# Side-chain substitutions in an antibody Fv against Antitoxin

The target is Antitoxin: MDSKQLLDRITINPEVMIGKPTIRGLRITVEQILKALAAGITVQELLEDYPELEPEDIQAVLLYAAELVSEEQVFEVGTGT

The starting Fv, numbered sequentially along each chain: VH: QVQLQESGPGLVKPSETLSLTCTVSGFLSDVALWHWVRQAPGKGLEWLGVINDKGGTQYNTPFTSRLTISVDTSKNQFSLKLSSVTAADTAVYYCAREEMGTFQHWGQGTLVTVSS VL: EIVLTQSPDFQSVTPKEKVTITCRASQSVGRSLHWYQQKPDQSPKLLIKHATVLVSGIPSRFSGSGSGTDFTLTINSLEAEDAATYYCQQLSPRSLTFGQGTKLEIK

In silico complex, binder last:
Amino acid sequence: MDSKQLLDRITINPEVMIGKPTIRGLRITVEQILKALAAGITVQELLEDYPELEPEDIQAVLLYAAELVSEEQVFEVGTGT
Amino acid sequence: QVQLQESGPGLVKPSETLSLTCTVSGFLSDVALWHWVRQAPGKGLEWLGVINDKGGTQYNTPFTSRLTISVDTSKNQFSLKLSSVTAADTAVYYCAREEMGTFQHWGQGTLVTVSS
Amino acid sequence: EIVLTQSPDFQSVTPKEKVTITCRASQSVGRSLHWYQQKPDQSPKLLIKHATVLVSGIPSRFSGSGSGTDFTLTINSLEAEDAATYYCQQLSPRSLTFGQGTKLEIK
Repeated sequence: MDSKQLLDRITINPEVMIGKPTIRGLRITVEQILKALAAGITVQELLEDYPELEPEDIQAVLLYAAELVSEEQVFEVGTGT
Repeated sequence: QVQLQESGPGLVKPSETLSLTCTVSGFLSDVALWHWVRQAPGKGLEWLGVINDKGGTQYNTPFTSRLTISVDTSKNQFSLKLSSVTAADTAVYYCAREEMGTFQHWGQGTLVTVSS
Repeated sequence: EIVLTQSPDFQSVTPKEKVTITCRASQSVGRSLHWYQQKPDQSPKLLIKHATVLVSGIPSRFSGSGSGTDFTLTINSLEAEDAATYYCQQLSPRSLTFGQGTKLEIK
């Protein structure tokens, strides 16, 4: 799966969820999905409960979060080896 | 268990400002969006607007000039002010929590009557 | 603005019968169409989310179908407690609207 194609699923629009990152313009935020997963809700449960979601959306959410964590480059992991 | 409860004056004079507060049990500090919806007697539901925990708002177009929604996260409250009210603003006012596009949690509603 | 038009506005119904309520959107809303029940002097209660998903705790006699512009709420084998007003609701990026409501009364 192309990372750029996955990240294109993440949308930021001031008129949707007041500008929070959302999934393909739906009223479902990246944060909502991450917190659901952190609470132990499975991907299968999310897809069943929200039929507009696609499996690639979950991948996109995780990749987006990983990119944000990577941008928090206030330290370097010391591997000078 | 999210619970919402509306509070405020039940009677407001024409031309004055209608002011309501919604108190949320638990935290007002997460991913949810917080809405005001009203229902005139014998009529259907009408969406007024929404606020997030950071104070960002979106209002239904007919109300943009008269409506202010605000949030106080330290008190777990969000509030409604509707200025220049008329009898047409008489309604039951509900606060509701949006969760992924739906309103699963509603307050019990409070009737506000606009009358001299 | 997306207008939701429900049909019928009112229906007098007999217990045990199948009841169908329709909601038509003026523009496609995909599956972002939800159904609520409201009894007198109560707040609305979510029944069906995302057109077809039955909310936990709602009796299985309720079901939803449709996508795009045409949606249906079905009550298989109506019970007396189902006398209420039913609303469809959409939530598009720029608007949130409710249908005008469908009132069901028991004969």

All structures and effects on binding described here are a computational model's presumably reasonable estimates, not measurements.

## Heavy CDR3 and CDR2

The first design has valine in place of heavy Thr102, a CDR3 residue with no stable target contact. The substitution renders the binder neither more nor less potent in predicted binding, and the starting Fv remains the parent sequence. Valine also stays clear of the target, which probably explains the indifference.

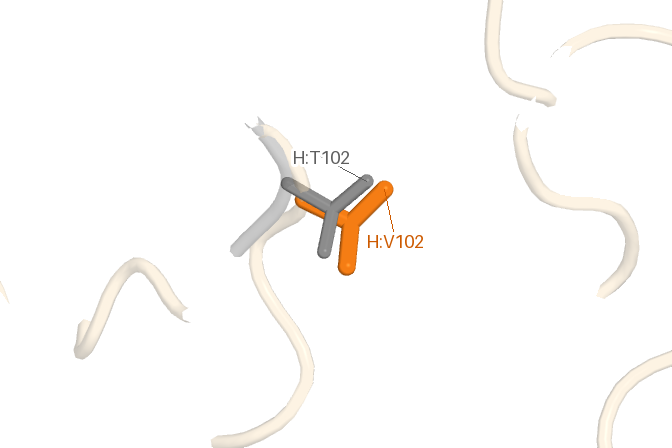
Valine (orange) in place of heavy Thr102 (gray), with no target residue (blue in close-ups) near enough to be drawn. In every panel, a dashed line is a polar contact in that particular model; the description keeps to bonds found in a majority of the models.

The next design puts aspartate in place of heavy Asn52, which rests against target Ile18 from CDR2. Predicted binding is enhanced in this mutant, and it becomes the parent sequence. Aspartate keeps the Ile18 contact and forms a salt bridge with target Lys20. That charge pair appears to outweigh the new proximity of heavy Lys54 to the same lysine.

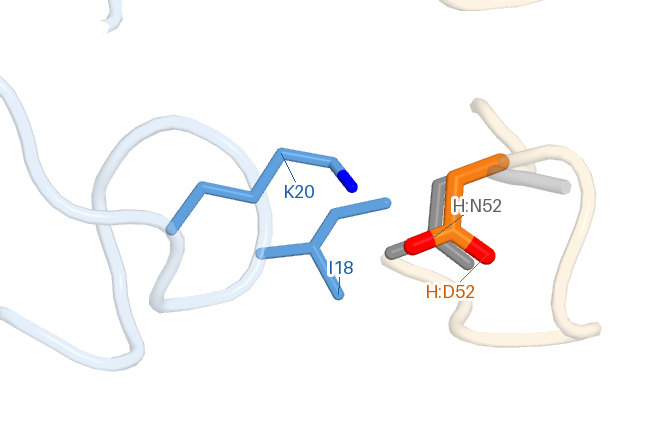
Aspartate in place of heavy Asn52, with target Ile18 and Lys20.

## Light CDR3 and CDR1

Threonine is tried in place of light Arg94, a CDR3 residue that lies against target Glu15 and forms a salt bridge with it. Compared with the parent sequence, this produces tighter modelled binding and is carried forward. Threonine still touches Glu15, but the salt bridge is gone. Heavy Met100 also loses contact with target Tyr50, and light Ser32 loses its hydrogen bond to target Glu52. These losses do not explain the gain.

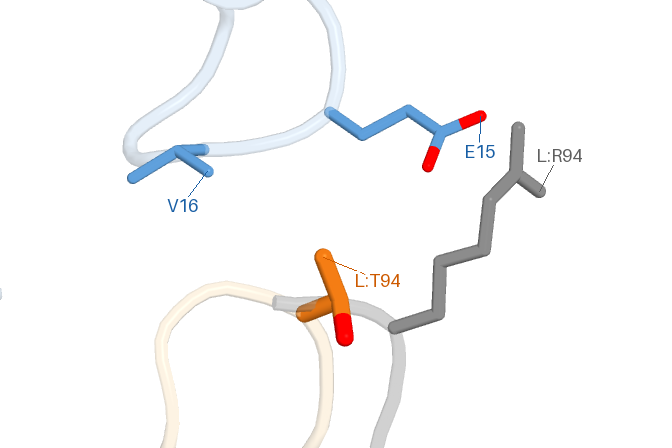
Threonine in place of light Arg94, with target Glu15 and Val16.

In CDR1, light Gly30 only grazes target Glu52. If serine is introduced in its place, the prediction is impaired binding, so glycine stays. Both the new serine and light Ser32 hydrogen-bond to Glu52, which leaves the decline unexplained by the contacts. The loop may prefer the backbone freedom of glycine.

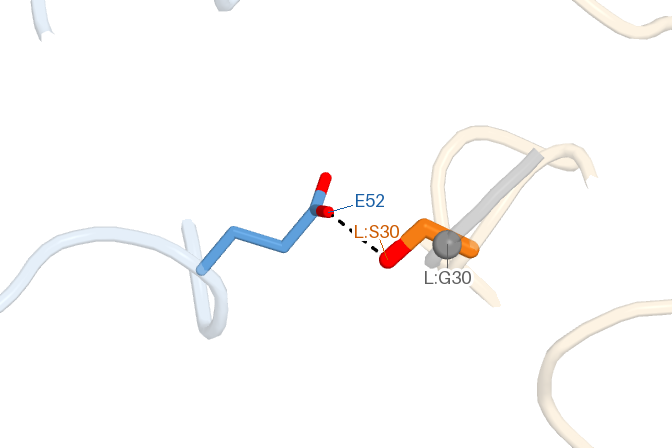
Serine in place of light Gly30, with target Glu52.

## Heavy CDR1 and the CDR3 loops

Another design has serine in place of heavy Trp34, a CDR1 residue without a persistent target contact. Computed binding remains comparable after the substitution, and the parent sequence is kept. Serine does not engage the target either, so the loss of bulk seems to matter little to the interface.

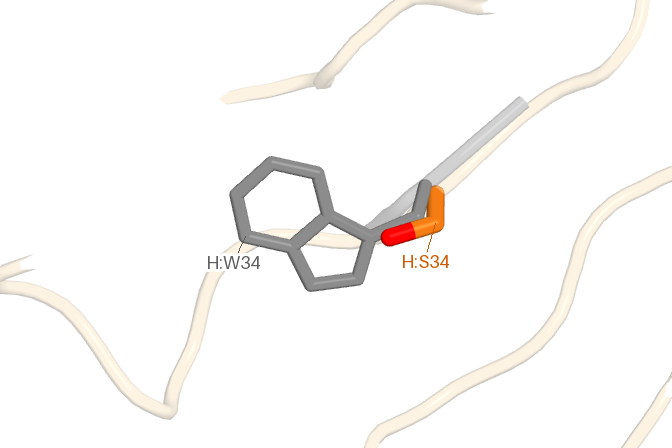
Serine in place of heavy Trp34, with no target residue near enough to be drawn.

Serine in place of heavy Asp30 is combined with isoleucine in place of light Leu91. The CDR1 aspartate forms a salt bridge with target Lys35 while lying near the like-charged target Glu31, and the CDR3 leucine touches target Arg27. The predicted outcome is a loss of binding strength, and neither substitution is kept. Serine hydrogen-bonds to Glu31 and Lys35, and isoleucine maintains the Arg27 contact. Heavy Met100 gains contacts with target Gln32 and Tyr50, and light Ser32 bonds to target Glu52. Losing the salt bridge may outweigh these additions, but the effects of the two substitutions cannot be separated.

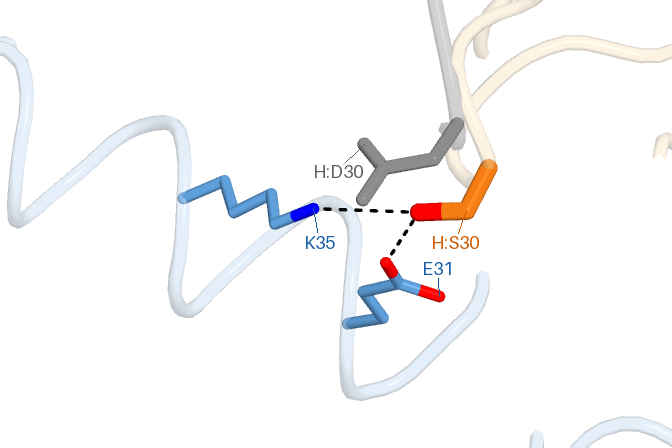
Serine in place of heavy Asp30, with target Glu31 and Lys35.

Tyrosine is next put in place of heavy Glu98, the CDR3 salt-bridge partner of target Arg27. This renders the binder far less potent in predicted binding, and glutamate is retained. No reliable bound arrangement emerges, so new contacts cannot be assigned. A bulky neutral ring is presumably a poor replacement for a carboxylate facing arginine.

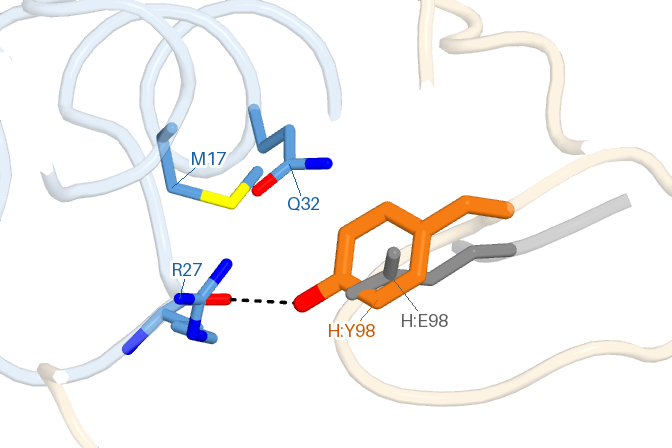
Tyrosine in place of heavy Glu98, with target Met17, Arg27 and Gln32.

The neighboring heavy Glu99 has no stable target contact. In the mutant with tyrosine in its place, predicted binding is preserved at about the same level, and the parent sequence stands. Tyrosine lies against target Gln32, heavy Met100 gains contacts with target Gln32 and Tyr50, and light Ser32 bonds to target Glu52. However, the salt bridge from light Lys49 to target Asp49 disappears, possibly cancelling these gains.

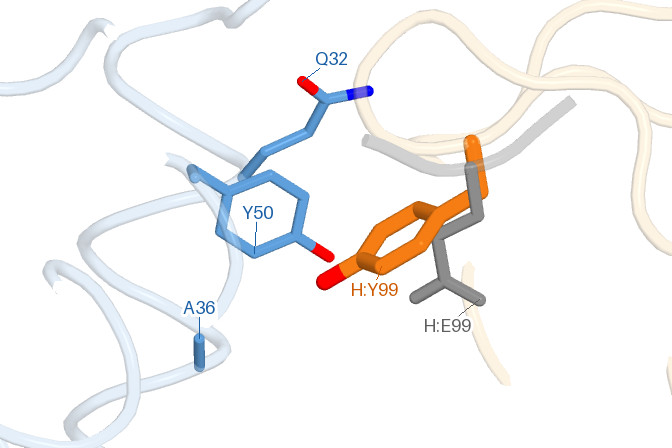
Tyrosine in place of heavy Glu99, with target Gln32, Ala36 and Tyr50.

One design pairs tryptophan in place of heavy Val31 with leucine in place of heavy Gly101. The CDR1 valine sits against Glu31, Gln32 and Lys35 on a target helix, with a backbone hydrogen bond to Gln32, while the CDR3 glycine just brushes target Arg27. Relative to the parent sequence, the pair produces much looser modelled binding and is discarded. The Fv cannot be placed on the target with confidence. Both substitutions add bulk close to the target, so crowding is plausible, although either or both could be responsible.

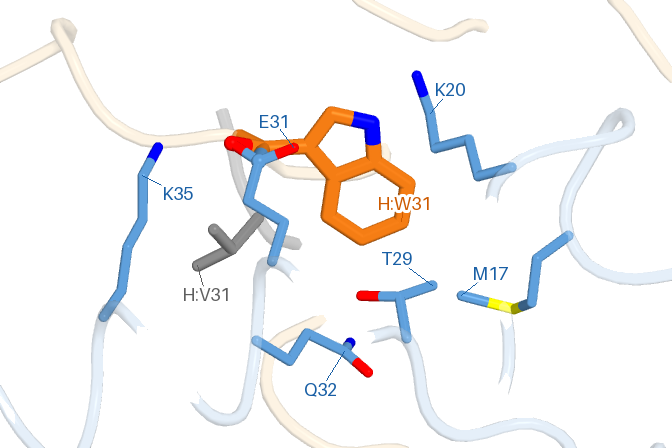
Tryptophan in place of heavy Val31, with target residues including Glu31, Gln32 and Lys35.

Heavy Leu33, in CDR1, makes a nonpolar contact with target Met17. If glutamate is introduced in its place, the prediction is severe impairment, and leucine stays. The modelled complex is too uncertain to show new contacts. A likely cause is the cost of stripping water from a charged group to set it against methionine.

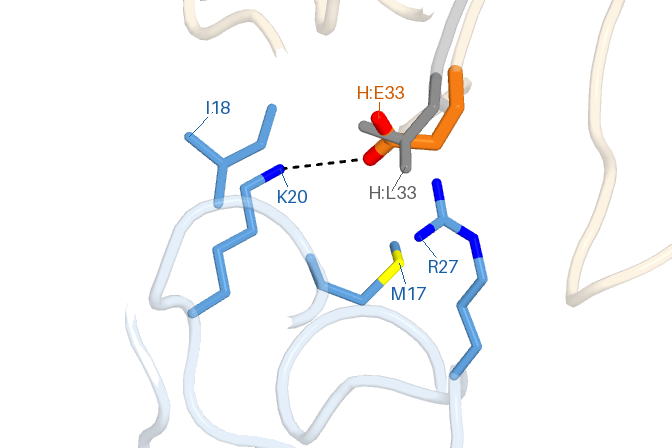
Glutamate in place of heavy Leu33, with target Met17, Ile18, Lys20 and Arg27.

## The light-chain loops and heavy CDR2

Lysine in place of light Arg31 is combined with serine in place of light Leu91. The CDR1 arginine lies along target Pro51 and Glu52, with a backbone hydrogen bond to the latter, and the CDR3 leucine touches target Arg27. The outcome is a predicted gain in binding, and both substitutions enter the parent sequence. Lysine keeps both neighbors without that hydrogen bond, while serine hardly reaches Arg27. Heavy Met100 now meets target Tyr50, light Pro93 meets target Gly25, and light Ser32 bonds to target Glu52. Heavy Lys54 is also no longer close to target Lys20. The interface may settle into a better fit with less charge repulsion, but neither substitution can be credited alone.

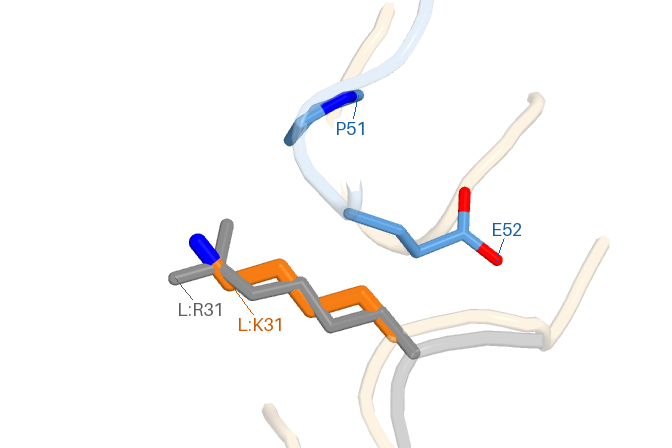
Lysine in place of light Arg31, with target Pro51 and Glu52.

Asparagine in place of heavy Asp52 restores the starting CDR2 residue, where aspartate touches target Ile18 and pairs with target Lys20. Predicted binding deteriorates sharply after this reversal, and aspartate is retained. Asparagine touches only Ile18. Because the two side chains are nearly the same size, the comparison points to the negative charge as the useful feature.

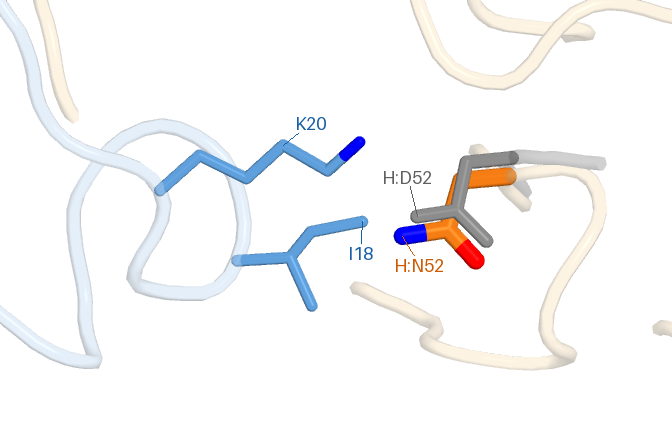
Asparagine in place of heavy Asp52, with target Ile18 and Lys20.

Tyrosine is then tried in place of light Ser95, a CDR3 residue with no lasting target contact. The computed outcome is no real change in binding, and serine stays. The ring finds no partner on the target, which probably accounts for the result.

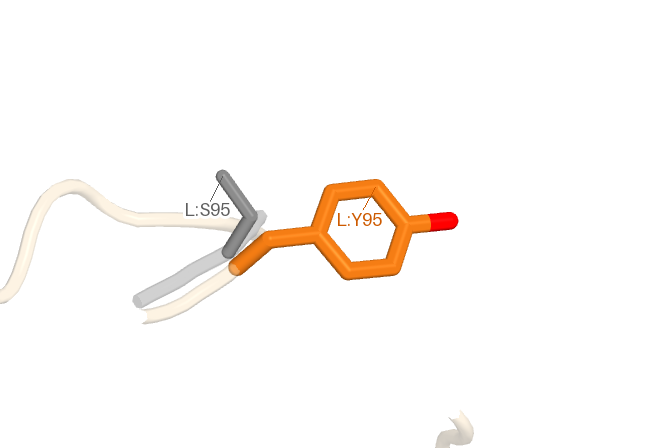
Tyrosine in place of light Ser95, with no target residue near enough to be drawn.

Alanine in place of light Ser32 removes a CDR1 hydroxyl that hydrogen-bonds to target Glu52. This leaves the binder about equally potent in predicted binding, and the parent sequence is unchanged. Alanine only skims Glu52, suggesting that the hydrogen bond contributes little, perhaps because water can serve the glutamate as well.

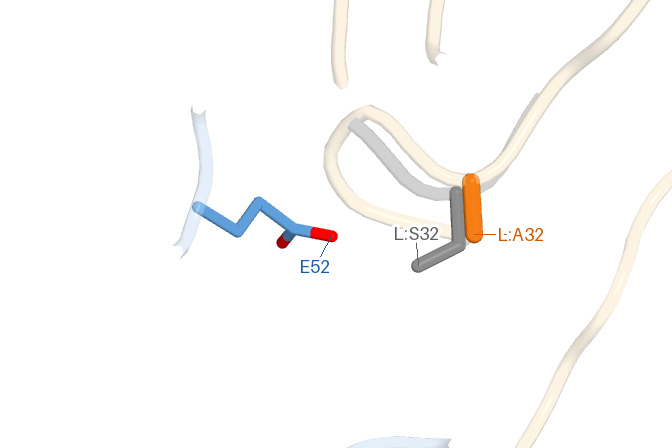
Alanine in place of light Ser32, with target Glu52.

## Heavy CDR3

Tyrosine in place of heavy Glu99 is tried again in the current parent sequence, where the glutamate still lacks a stable target contact. Predicted binding is enhanced in this mutant, and the substitution is carried forward. Tyrosine again rests against target Gln32, and heavy Gln58 gains a contact with target Ile18. This time the salt bridge between light Lys49 and target Asp49 survives, which may let the contact between ring and glutamine yield a net benefit.

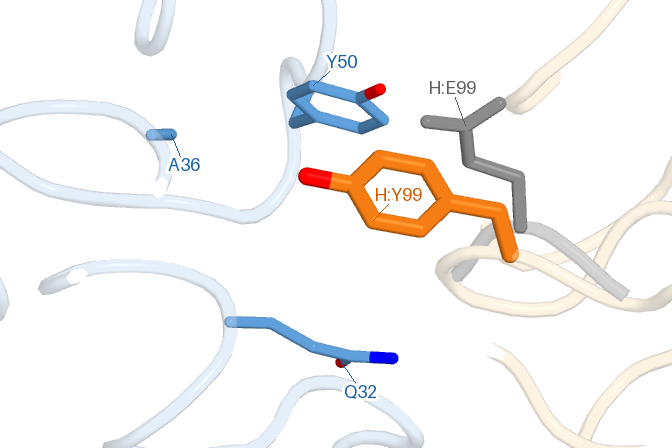
Tyrosine in place of heavy Glu99, with target Gln32, Ala36 and Tyr50.

Another design puts proline in place of heavy Glu98, which pairs with target Arg27. Compared with the parent sequence, it produces far looser predicted binding and is dropped. Proline makes no stable target contact, and heavy Val31 loses its hold on target Gln32 and Lys35. Heavy Val50 does reach target Ile18, and heavy Gly101 forms a backbone hydrogen bond with Arg27. As with tyrosine here, the missing negative charge is the likely cause, and proline may also reshape the loop.

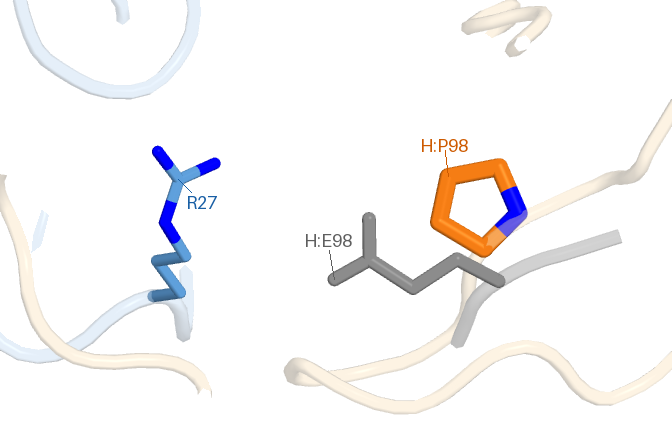
Proline in place of heavy Glu98, with target Arg27.

## Light CDR2 and CDR1

Light Thr52, in CDR2, makes only a glancing contact with target Pro51. If valine is introduced in its place, essentially no change in binding is expected, and threonine stays. The similarly shaped valine is just as marginal to Pro51, so polarity here seems unimportant.

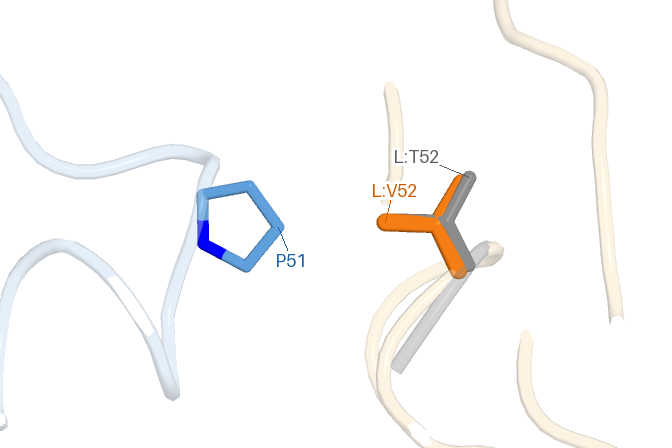
Valine in place of light Thr52, with target Pro51.

Asparagine is tried in place of light Lys31, which lies against target Pro51 and Glu52 from CDR1. Modelled binding deteriorates after the substitution, and lysine is retained. Asparagine keeps the Glu52 contact but loses Pro51. It is probably too short to cover the proline as lysine and arginine do, and it lacks their positive charge beside the glutamate.

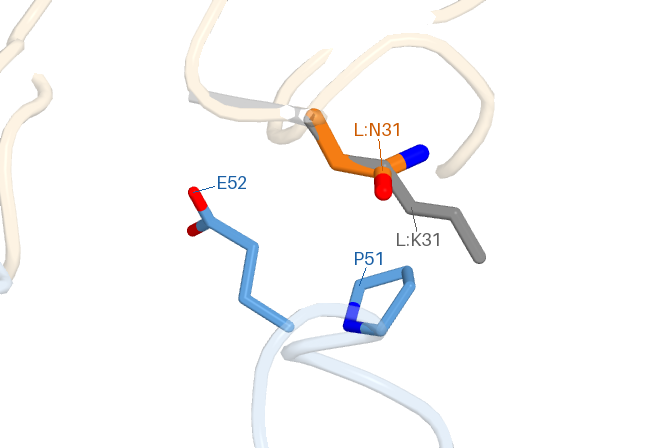
Asparagine in place of light Lys31, with target Pro51 and Glu52.

## The whole interface

The best design overall is: VH: QVQLQESGPGLVKPSETLSLTCTVSGFLSDVALWHWVRQAPGKGLEWLGVIDDKGGTQYNTPFTSRLTISVDTSKNQFSLKLSSVTAADTAVYYCAREYMGTFQHWGQGTLVTVSS VL: EIVLTQSPDFQSVTPKEKVTITCRASQSVGKSLHWYQQKPDQSPKLLIKHATVLVSGIPSRFSGSGSGTDFTLTINSLEAEDAATYYCQQSSPTSLTFGQGTKLEIK

It carries aspartate in place of heavy Asn52, tyrosine in place of heavy Glu99, lysine in place of light Arg31, serine in place of light Leu91 and threonine in place of light Arg94. Its predicted binding is far better than that of the starting Fv, and its interface is modelled with confidence.

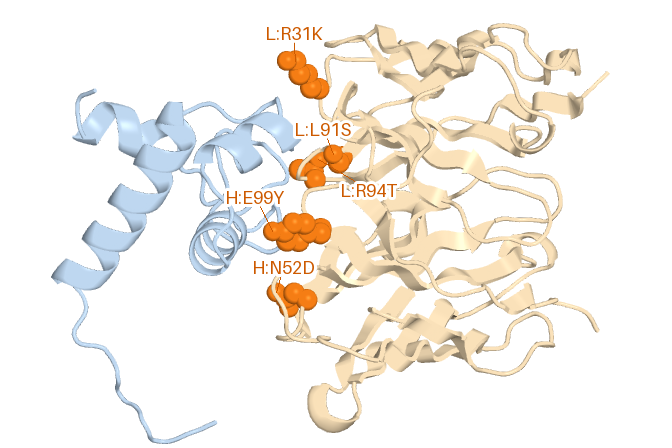
The whole complex, with the target pale blue, the binder pale orange and the side chains that differ from the start as orange spheres.

The predictions most clearly favor acidic side chains at heavy 52 and heavy 98, facing target Lys20 and Arg27. They also favor a nonpolar residue at heavy 33 against target Met17 and, in a suitable sequence background, tyrosine at heavy 99 against target Gln32. Heavy Val31 fits against the target helix, and heavy Met100 covers target Ile28, Gln32 and Tyr50. On the light chain, a long, positive side chain at position 31 suits target Pro51 and Glu52. Light Lys49, His50 and Val53 line target Asp49 to Pro51, although no design tests replacements for them.

The predictions argue against neutralizing heavy 52 or 98, placing an acid at heavy 33, enlarging heavy 31 and 101 together, or putting asparagine at light 31 or serine at light 30. They do not reward every polar contact: the hydroxyl of light Ser32 appears dispensable, and threonine is favored at light 94 even though it gives up a salt bridge to target Glu15.